# Mutating a minibinder against an SsgA family regulator

The target is an SsgA family sporulation and cell division regulator from Kitasatospora.

Target sequence: MTPEDPSGVPPQRSGAATCALRLELRAVILPGLSVPVAARLRYVRAEPYAVYLDTHVDMHAPITWVFARELLATGLHQWAGLGDVSVHPGTDGEADTVYICLGYEDEGVVLRAPAHEVRDFLRQTECLVPLGLEGEHLDLDALARRLLGPSSPDPGTPDPGTPGP

Starting binder: RRRRRRRREEAVAKLFLFLFFLFKFLKRQIREVDDEIEEIEEEGDDDEEEYEELVEELKILIGAAEYVDQMMMNLMKENPSLPDLIRRFRR

The predicted pose of the binder on its target:
Amino acid sequence: MTPEDPSGVPPQRSGAATCALRLELRAVILPGLSVPVAARLRYVRAEPYAVYLDTHVDMHAPITWVFARELLATGLHQWAGLGDVSVHPGTDGEADTVYICLGYEDEGVVLRAPAHEVRDFLRQTECLVPLGLEGEHLDLDALARRLLGPSSPDPGTPDPGTPGP
Amino acid sequence: RRRRRRRREEAVAKLFLFLFFLFKFLKRQIREVDDEIEEIEEEGDDDEEEYEELVEELKILIGAAEYVDQMMMNLMKENPSLPDLIRRFRR
């Protein structure tokens, strides 16, 4: 952390609103063949339930995927799926492996990640917002806007990072 | 229904662009391996093990590129609006 920034307010490690981890994923194309994909995991405290995955960060227009942090945490140990994303650990003989499957089941891509890096990222996110305590870190103005603006019939469904109706 | 359709359309566009980048990467790898094979052939010295490994790698890369291309073609067939979706997403 640099103590100096353009705003004149030094960033603080414990006060940081975000954390990020660059990592190399492997897109599984065929048995025994994978393609490296430069990627980045991101987390912001203001959106405590979500994780951002940027793929092809070495391209001028990276592809961003948003999904539940809990999906990633659970997927380190057992299969977990929600919507267009599923996460599961590697099988026997695949040490230090977690799979992130993006897109609709049989029409998606399978990304292999080092489990220790995903675990390290999650640990960093827990320093910002512990798992299970996400509700205590919600932005009150964002919550008030949701409650007082056009009613959502499902107030428990977060809408950040996805286009609404 | 509209919200679910819009999410599906966005996911399809993201998936297509992801596959497009993979395809570009595979084409680059194929060219590099093909260039190495040509270099060995021009030298006239044939390290049979190295040559055979490169040829096998080339076959695997071409197969992977064809597989990714087929995935992209299937997405386009199943999603006729995909060109318009990609234009909107890339803005």

All structures and binding effects here are computed predictions, not experimental findings.

Trial 1. The starting binder is the first reference, the design a variant must beat to replace it. What would you expect R6Q/A64H to do to binding? Result: Probably weaken it, the model predicts. The binder loses a positive charge on helix 1 and gains a polar ring on helix 2. Neither design can be placed reliably on the target, so contacts cannot explain the decline. Both mutations are dropped.

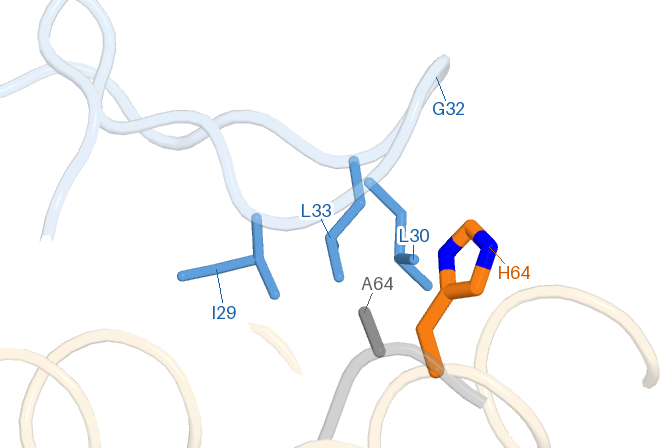
A64H near target Ile29, Leu30, Gly32 and Leu33, with the old side chain gray, the new one orange and target residues blue. Here and below, any dashes link polar atoms that lie close in one sampled model; the text counts only contacts that most of the models share.

Trial 2. Weaker or stronger: the binder with A64M? Result: Weaker, by prediction. Methionine puts a longer, flexible hydrophobic side chain on helix 2, but the binding geometry remains uncertain and offers no explanation. The reference stands.

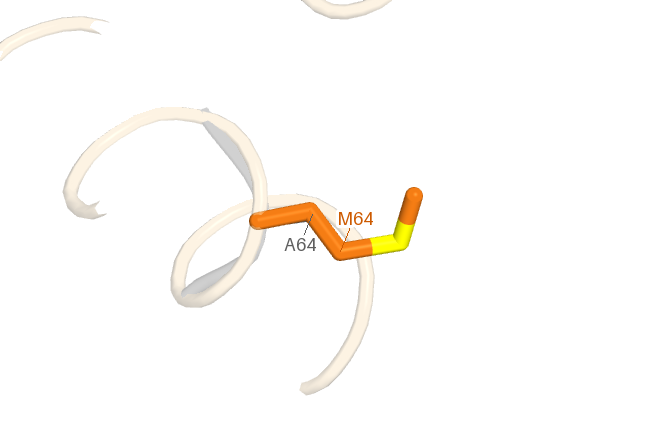
A64M, with the old binder laid onto the new pose and no target residue close enough to draw.

Trial 3. True or false: relative to the reference, G63E would favor binding? Result: True in the model, and G63E is kept. The binder now takes a defined position on the target, although Glu63, on helix 2, makes no lasting contact. The benefit may be indirect, since glutamate favors a helix much more than flexible glycine does.

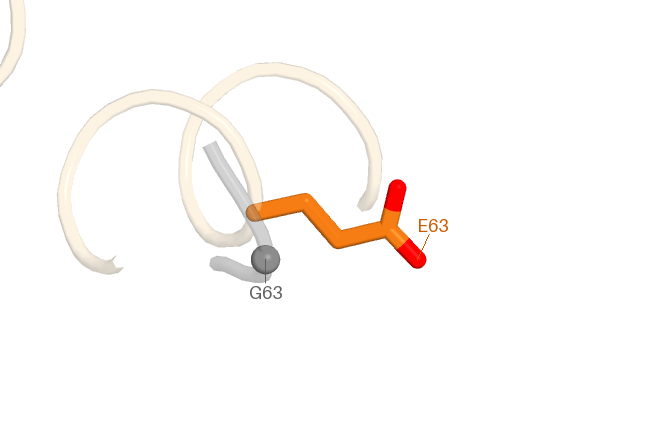
G63E, with no target residue close enough to draw.

Trial 4. How would L19Y change engagement with the target? Result: Predicted engagement stays about the same, and the reference keeps Leu19. On helix 1, either side chain rests against target Val109, and tyrosine adds a hydrogen bond to the backbone of target Gly108. Binder Phe18 gains contact with target Ala27 and Ile63 but loses its backbone hydrogen bond to target His56. Binder Val12 and Leu22 also part from target Tyr104 and His56, respectively. These gains and losses may cancel.

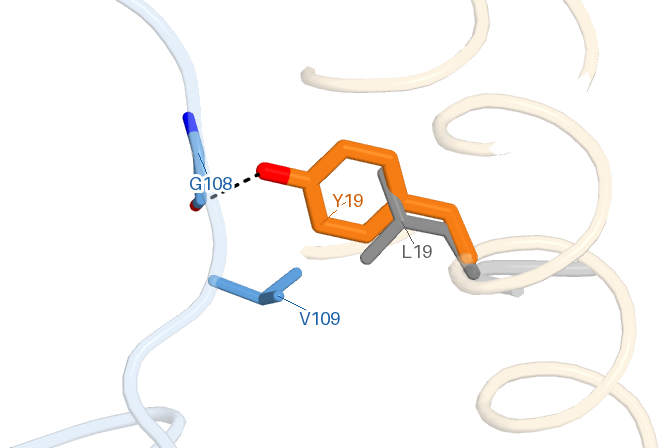
L19Y beside target Gly108 and Val109.

Trial 5. Compared with the reference, does the R1K/V12F/F18N version have improved binding? Result: No, predicted binding declines sharply, and the variant, which has no reliable placement, is discarded. In the reference, binder Arg1 sits in a loop without a steady partner, and Val12 touches target Tyr104. Binder Phe18 nestles among target Val37, Thr55, His56, Trp65, Val109 and Leu111. Small, polar asparagine is a poor match for that largely hydrophobic patch and is the likeliest cause, though added bulk at position 12 could contribute.

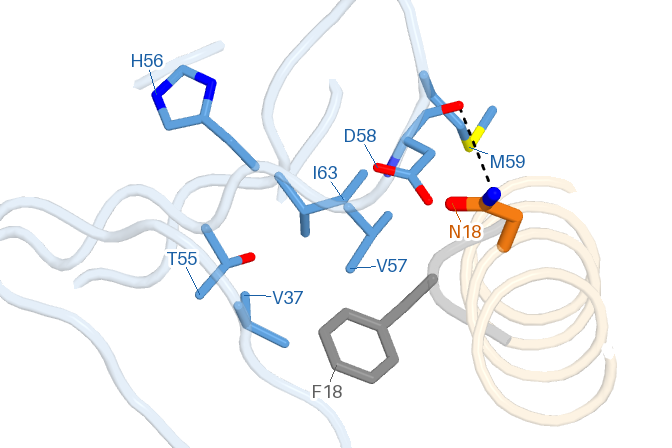
F18N with target Val37, Thr55, His56, Val57, Asp58, Met59 and Ile63.

Trial 6. Does R7K/K14R make the association less stable? Result: Yes, the modelled association is less stable, so the reference stands. Both helix 1 mutations preserve charge. Binder position 7 loses a glancing contact with target Asp84. Arg14 lies against target Ile63 and Trp65 as lysine did, but lacks its hydrogen bond to the backbone of target Thr64. Either loss could matter.

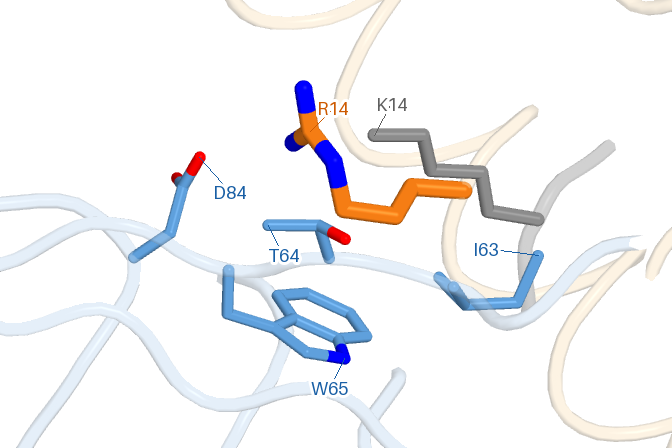
K14R with target Ile63, Thr64, Trp65 and Asp84.

Trial 7. What, if anything, would you expect F21N/L22T to do to binding? Result: Probably strengthen it, according to the model, and both helix 1 mutations carry forward. Binder Phe21 touched target His56, Met59, Ala61 and Ile63. Asparagine stays against His56 and Met59 and hydrogen-bonds to the Ala61 backbone. Binder Thr22 keeps leucine's contact with target Val35 and turns its His56 contact into a hydrogen bond. It gives up target Ala27, which binder Phe18 picks up while losing its own backbone bond to His56. Smaller polar side chains seem to suit this edge of the hydrophobic patch, though their separate effects are unknown.

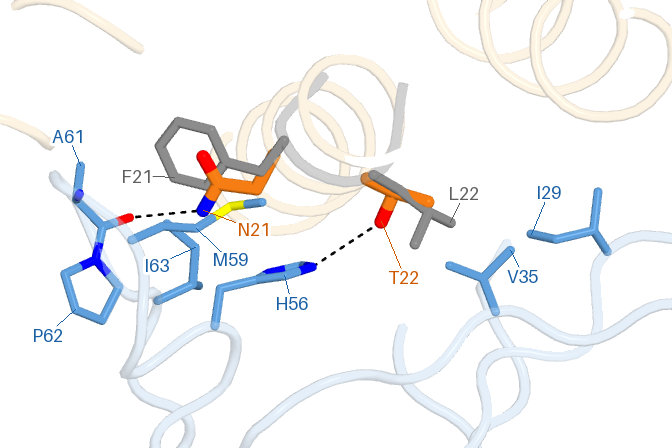
F21N/L22T with target Val35, His56, Met59, Ala61 and Ile63.

Trial 8. Is the binder with K14R/I60L weaker or stronger? Result: Neither, as predicted binding is about level, and the reference is retained. This time Arg14 preserves both the packing against target Ile63 and Trp65 and the bond to the Thr64 backbone, suggesting that this bond matters more than which basic residue supplies it. On helix 2, Leu60 only grazes target Leu33, where isoleucine sat more firmly.

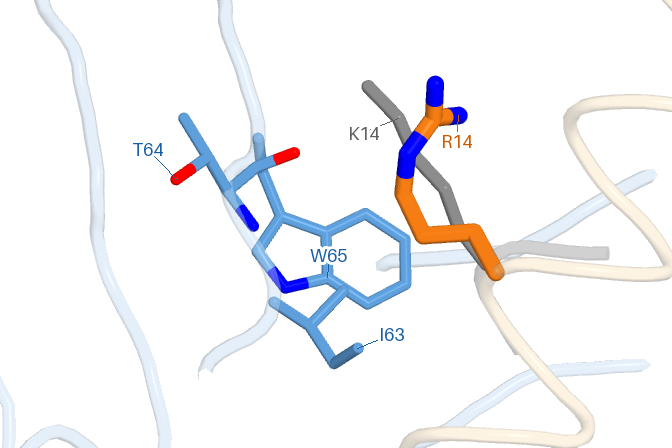
K14R beside target Ile63, Thr64 and Trp65.

Trial 9. True or false: K14H/E78F would favor binding? Result: False; it is predicted to disfavor binding and is dropped. On helix 2, Phe78 removes a negative charge near target Glu107 but finds no steady partner. Binder His14 still meets target Ile63 and Trp65, but this shorter side chain makes no bond to Thr64. As in trial 6, losing that bond may hurt, here perhaps outweighing any relief from repulsion.

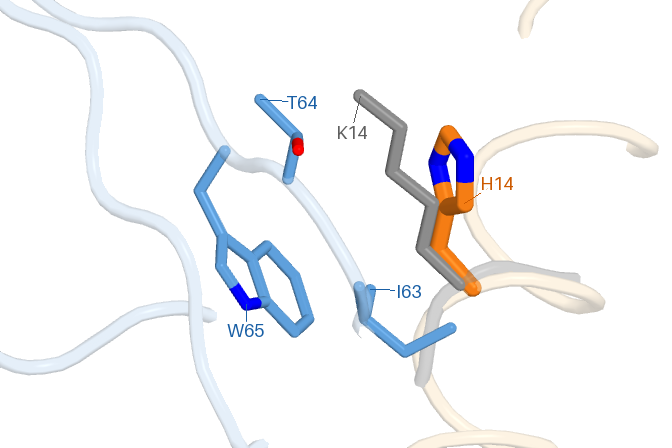
K14H beside target Ile63, Thr64 and Trp65.

Trial 10. How would V12A/L17M/D69K change engagement? Result: It weakens computed engagement, and none of the mutations is kept. On helix 1, Ala12 loses valine's contact with target Tyr104, while Met17 touches target Ile63 as leucine did. Position 69, on helix 2, has no regular contact with either charge. The Tyr104 contact also vanished in trial 4 without a net cost, so it is an incomplete explanation.

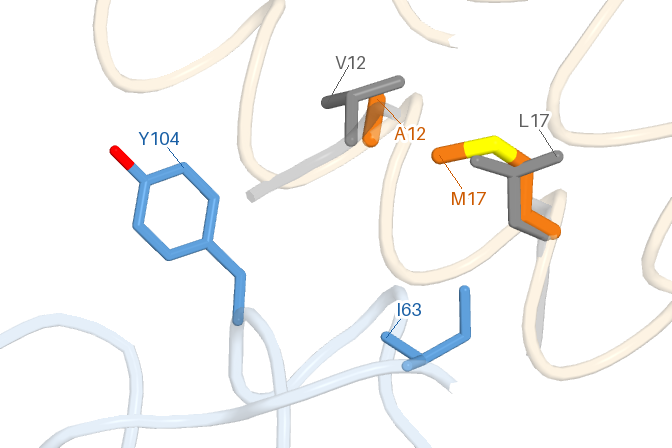
L17M/V12A with target Ile63 and Tyr104.

Trial 11. Does the L17V/N21S version bind better than the reference? Result: No, predicted binding declines, and the reference stays. Binder Ser21 remains against target His56 and Met59 but loses the bond to the Ala61 backbone, plausibly because serine is shorter than asparagine. Binder Val17 still touches target Ile63, though valine's lower preference for helices may also count.

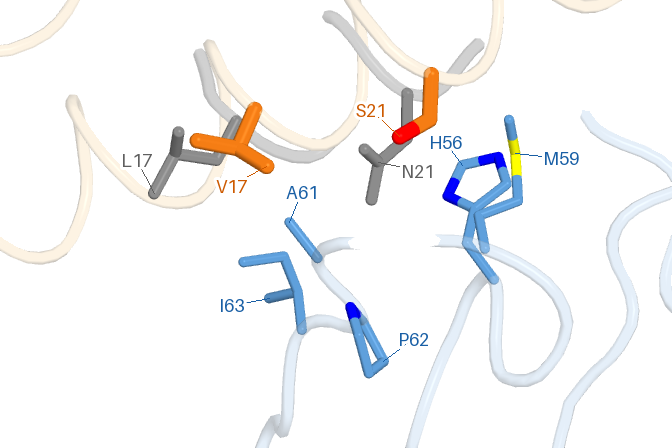
N21S/L17V with target His56, Met59, Ala61, Pro62 and Ile63.

Trial 12. Does A11F/A64M make the association less stable? Result: No, it becomes more stable in the model, giving a new reference. On helix 1, Ala11 only brushed target Asp84 and Gly103, whereas phenylalanine presses against both and reaches Trp65 and Leu102. On helix 2, Met64 extends alanine's contact with target Leu33 to Ile29 and Val35. The added burial appears to outweigh binder Arg8 and Val12 leaving target Tyr104. A64M alone was unfavorable in trial 2, so either its value depends on an established interface or Phe11 supplies the gain.

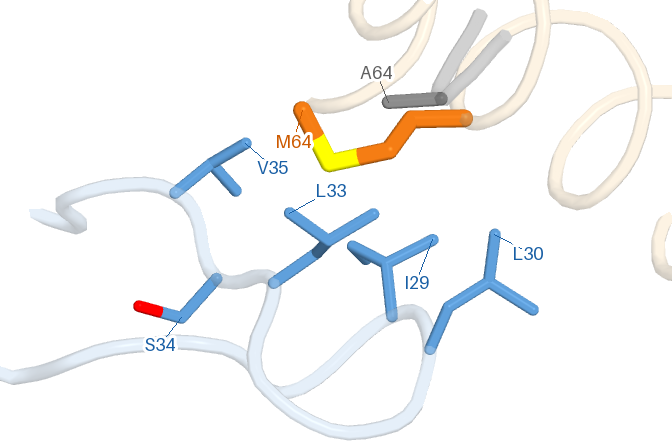
A64M with target Ile29, Leu30, Leu33, Ser34 and Val35.

Trial 13. What would you expect Y67T to do to binding strength? Result: Probably nothing much, by prediction, and Tyr67 remains. Threonine on helix 2 still meets target Ile29 and Leu30, and binder Thr22 regains contact with target Val35. The aromatic ring seems dispensable here.

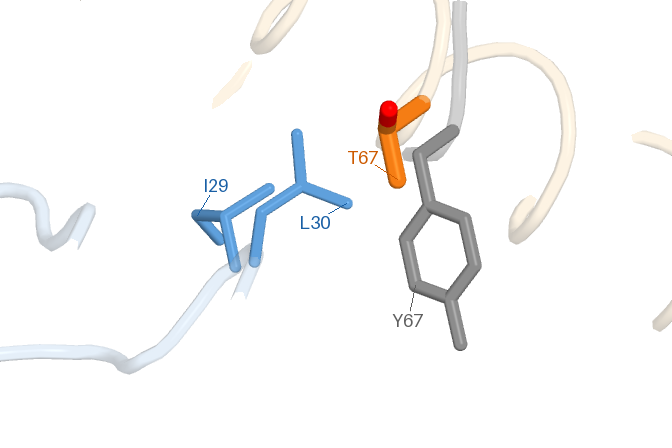
Y67T beside target Ile29 and Leu30.

Trial 14. Weaker or stronger: the binder with F20E/F25Y/I60D? Result: Stronger in the model, and all three mutations join the reference. Binder position 20 still has no steady partner, Tyr25 lies against target Val35 and Pro36 as phenylalanine did, and Asp60 keeps the contact with target Leu33. Contacts therefore do not explain the gain. More polar side chains may better suit positions partly exposed to water.

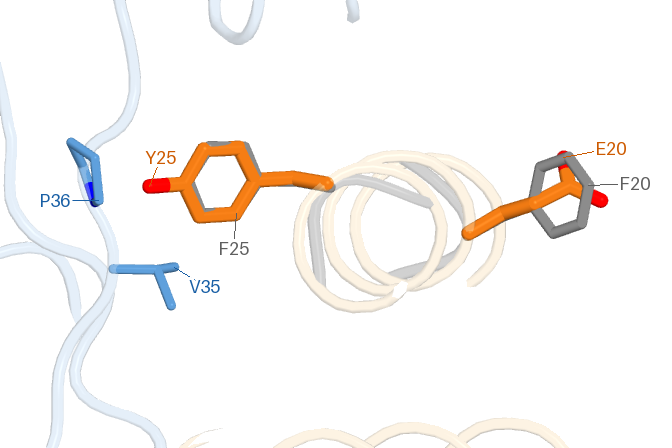
F25Y/F20E with target Val35 and Pro36.

Trial 15. True or false: relative to the reference, F11L/F18E would favor binding? Result: False; it is predicted to disfavor binding greatly and is rejected. The binder no longer has a dependable placement. Leucine replaces the ring that lay against target Trp65, Asp84, Leu102 and Gly103, and glutamate brings a charge to the position facing target Val37, Trp65, Val109 and Leu111. Together with trial 5, this suggests that Phe18 is an anchor, although neither trial changes it alone.

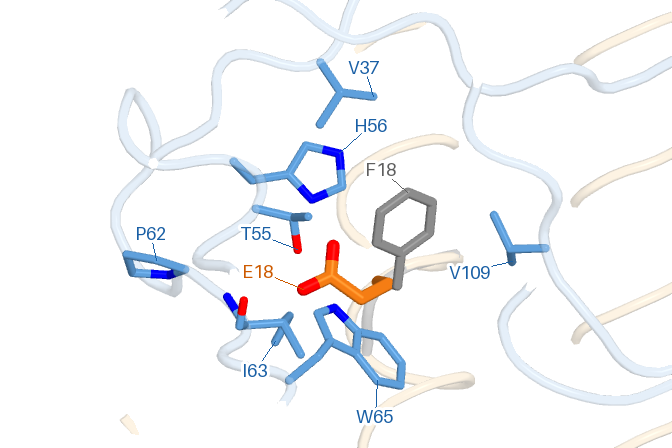
F18E, laid onto the earlier design's pose, with target Val37, Thr55, His56, Pro62, Ile63, Trp65 and Val109.

The best design comes from trial 14. It carries A11F/F20E/F21N/L22T/F25Y/I60D/G63E/A64M, has a confidently modelled interface and is predicted to bind far better than the starting binder.

Final binder: RRRRRRRREEFVAKLFLFLENTFKYLKRQIREVDDEIEEIEEEGDDDEEEYEELVEELKDLIEMAEYVDQMMMNLMKENPSLPDLIRRFRR

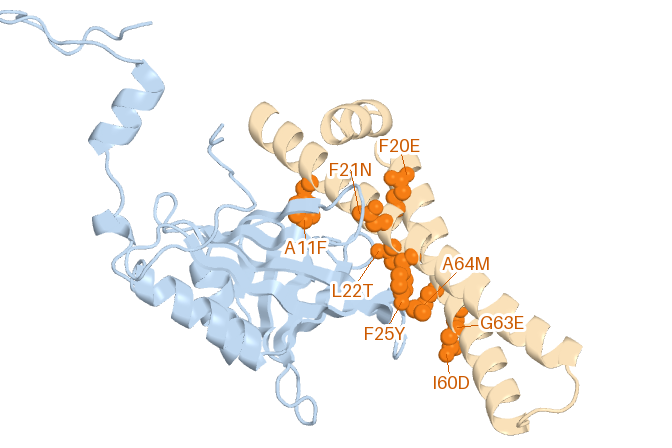
The final complex, with the target pale blue, the binder pale orange and side chains that differ from the start as orange spheres.

The predictions favor a binder whose first helix lays hydrophobic side chains across the target's strands. Phe18 fills the patch around target Val37, Trp65, Val109 and Leu111, supported by binder Phe11, Leu15 and Leu17, while Tyr25 covers target Val35 and Pro36. At the edges, they favor hydrogen-bond donors long enough to reach the target backbone: binder Lys14 to target Thr64, and binder Asn21 to target Ala61. In the final model, Asn21 also bonds to target His56, and binder Arg8 forms salt bridges with target Asp84 and Glu107.

On helix 2, the favored design has glutamate in place of glycine at 63, now touching target Leu30, and Met64 against target Ile29, Leu33 and Val35. Binder positions 60 and 67 appear more tolerant. The predictions argue against a polar or charged residue at 18 and against shortening the donors at 14 and 21, although each of those changes was tested alongside other mutations.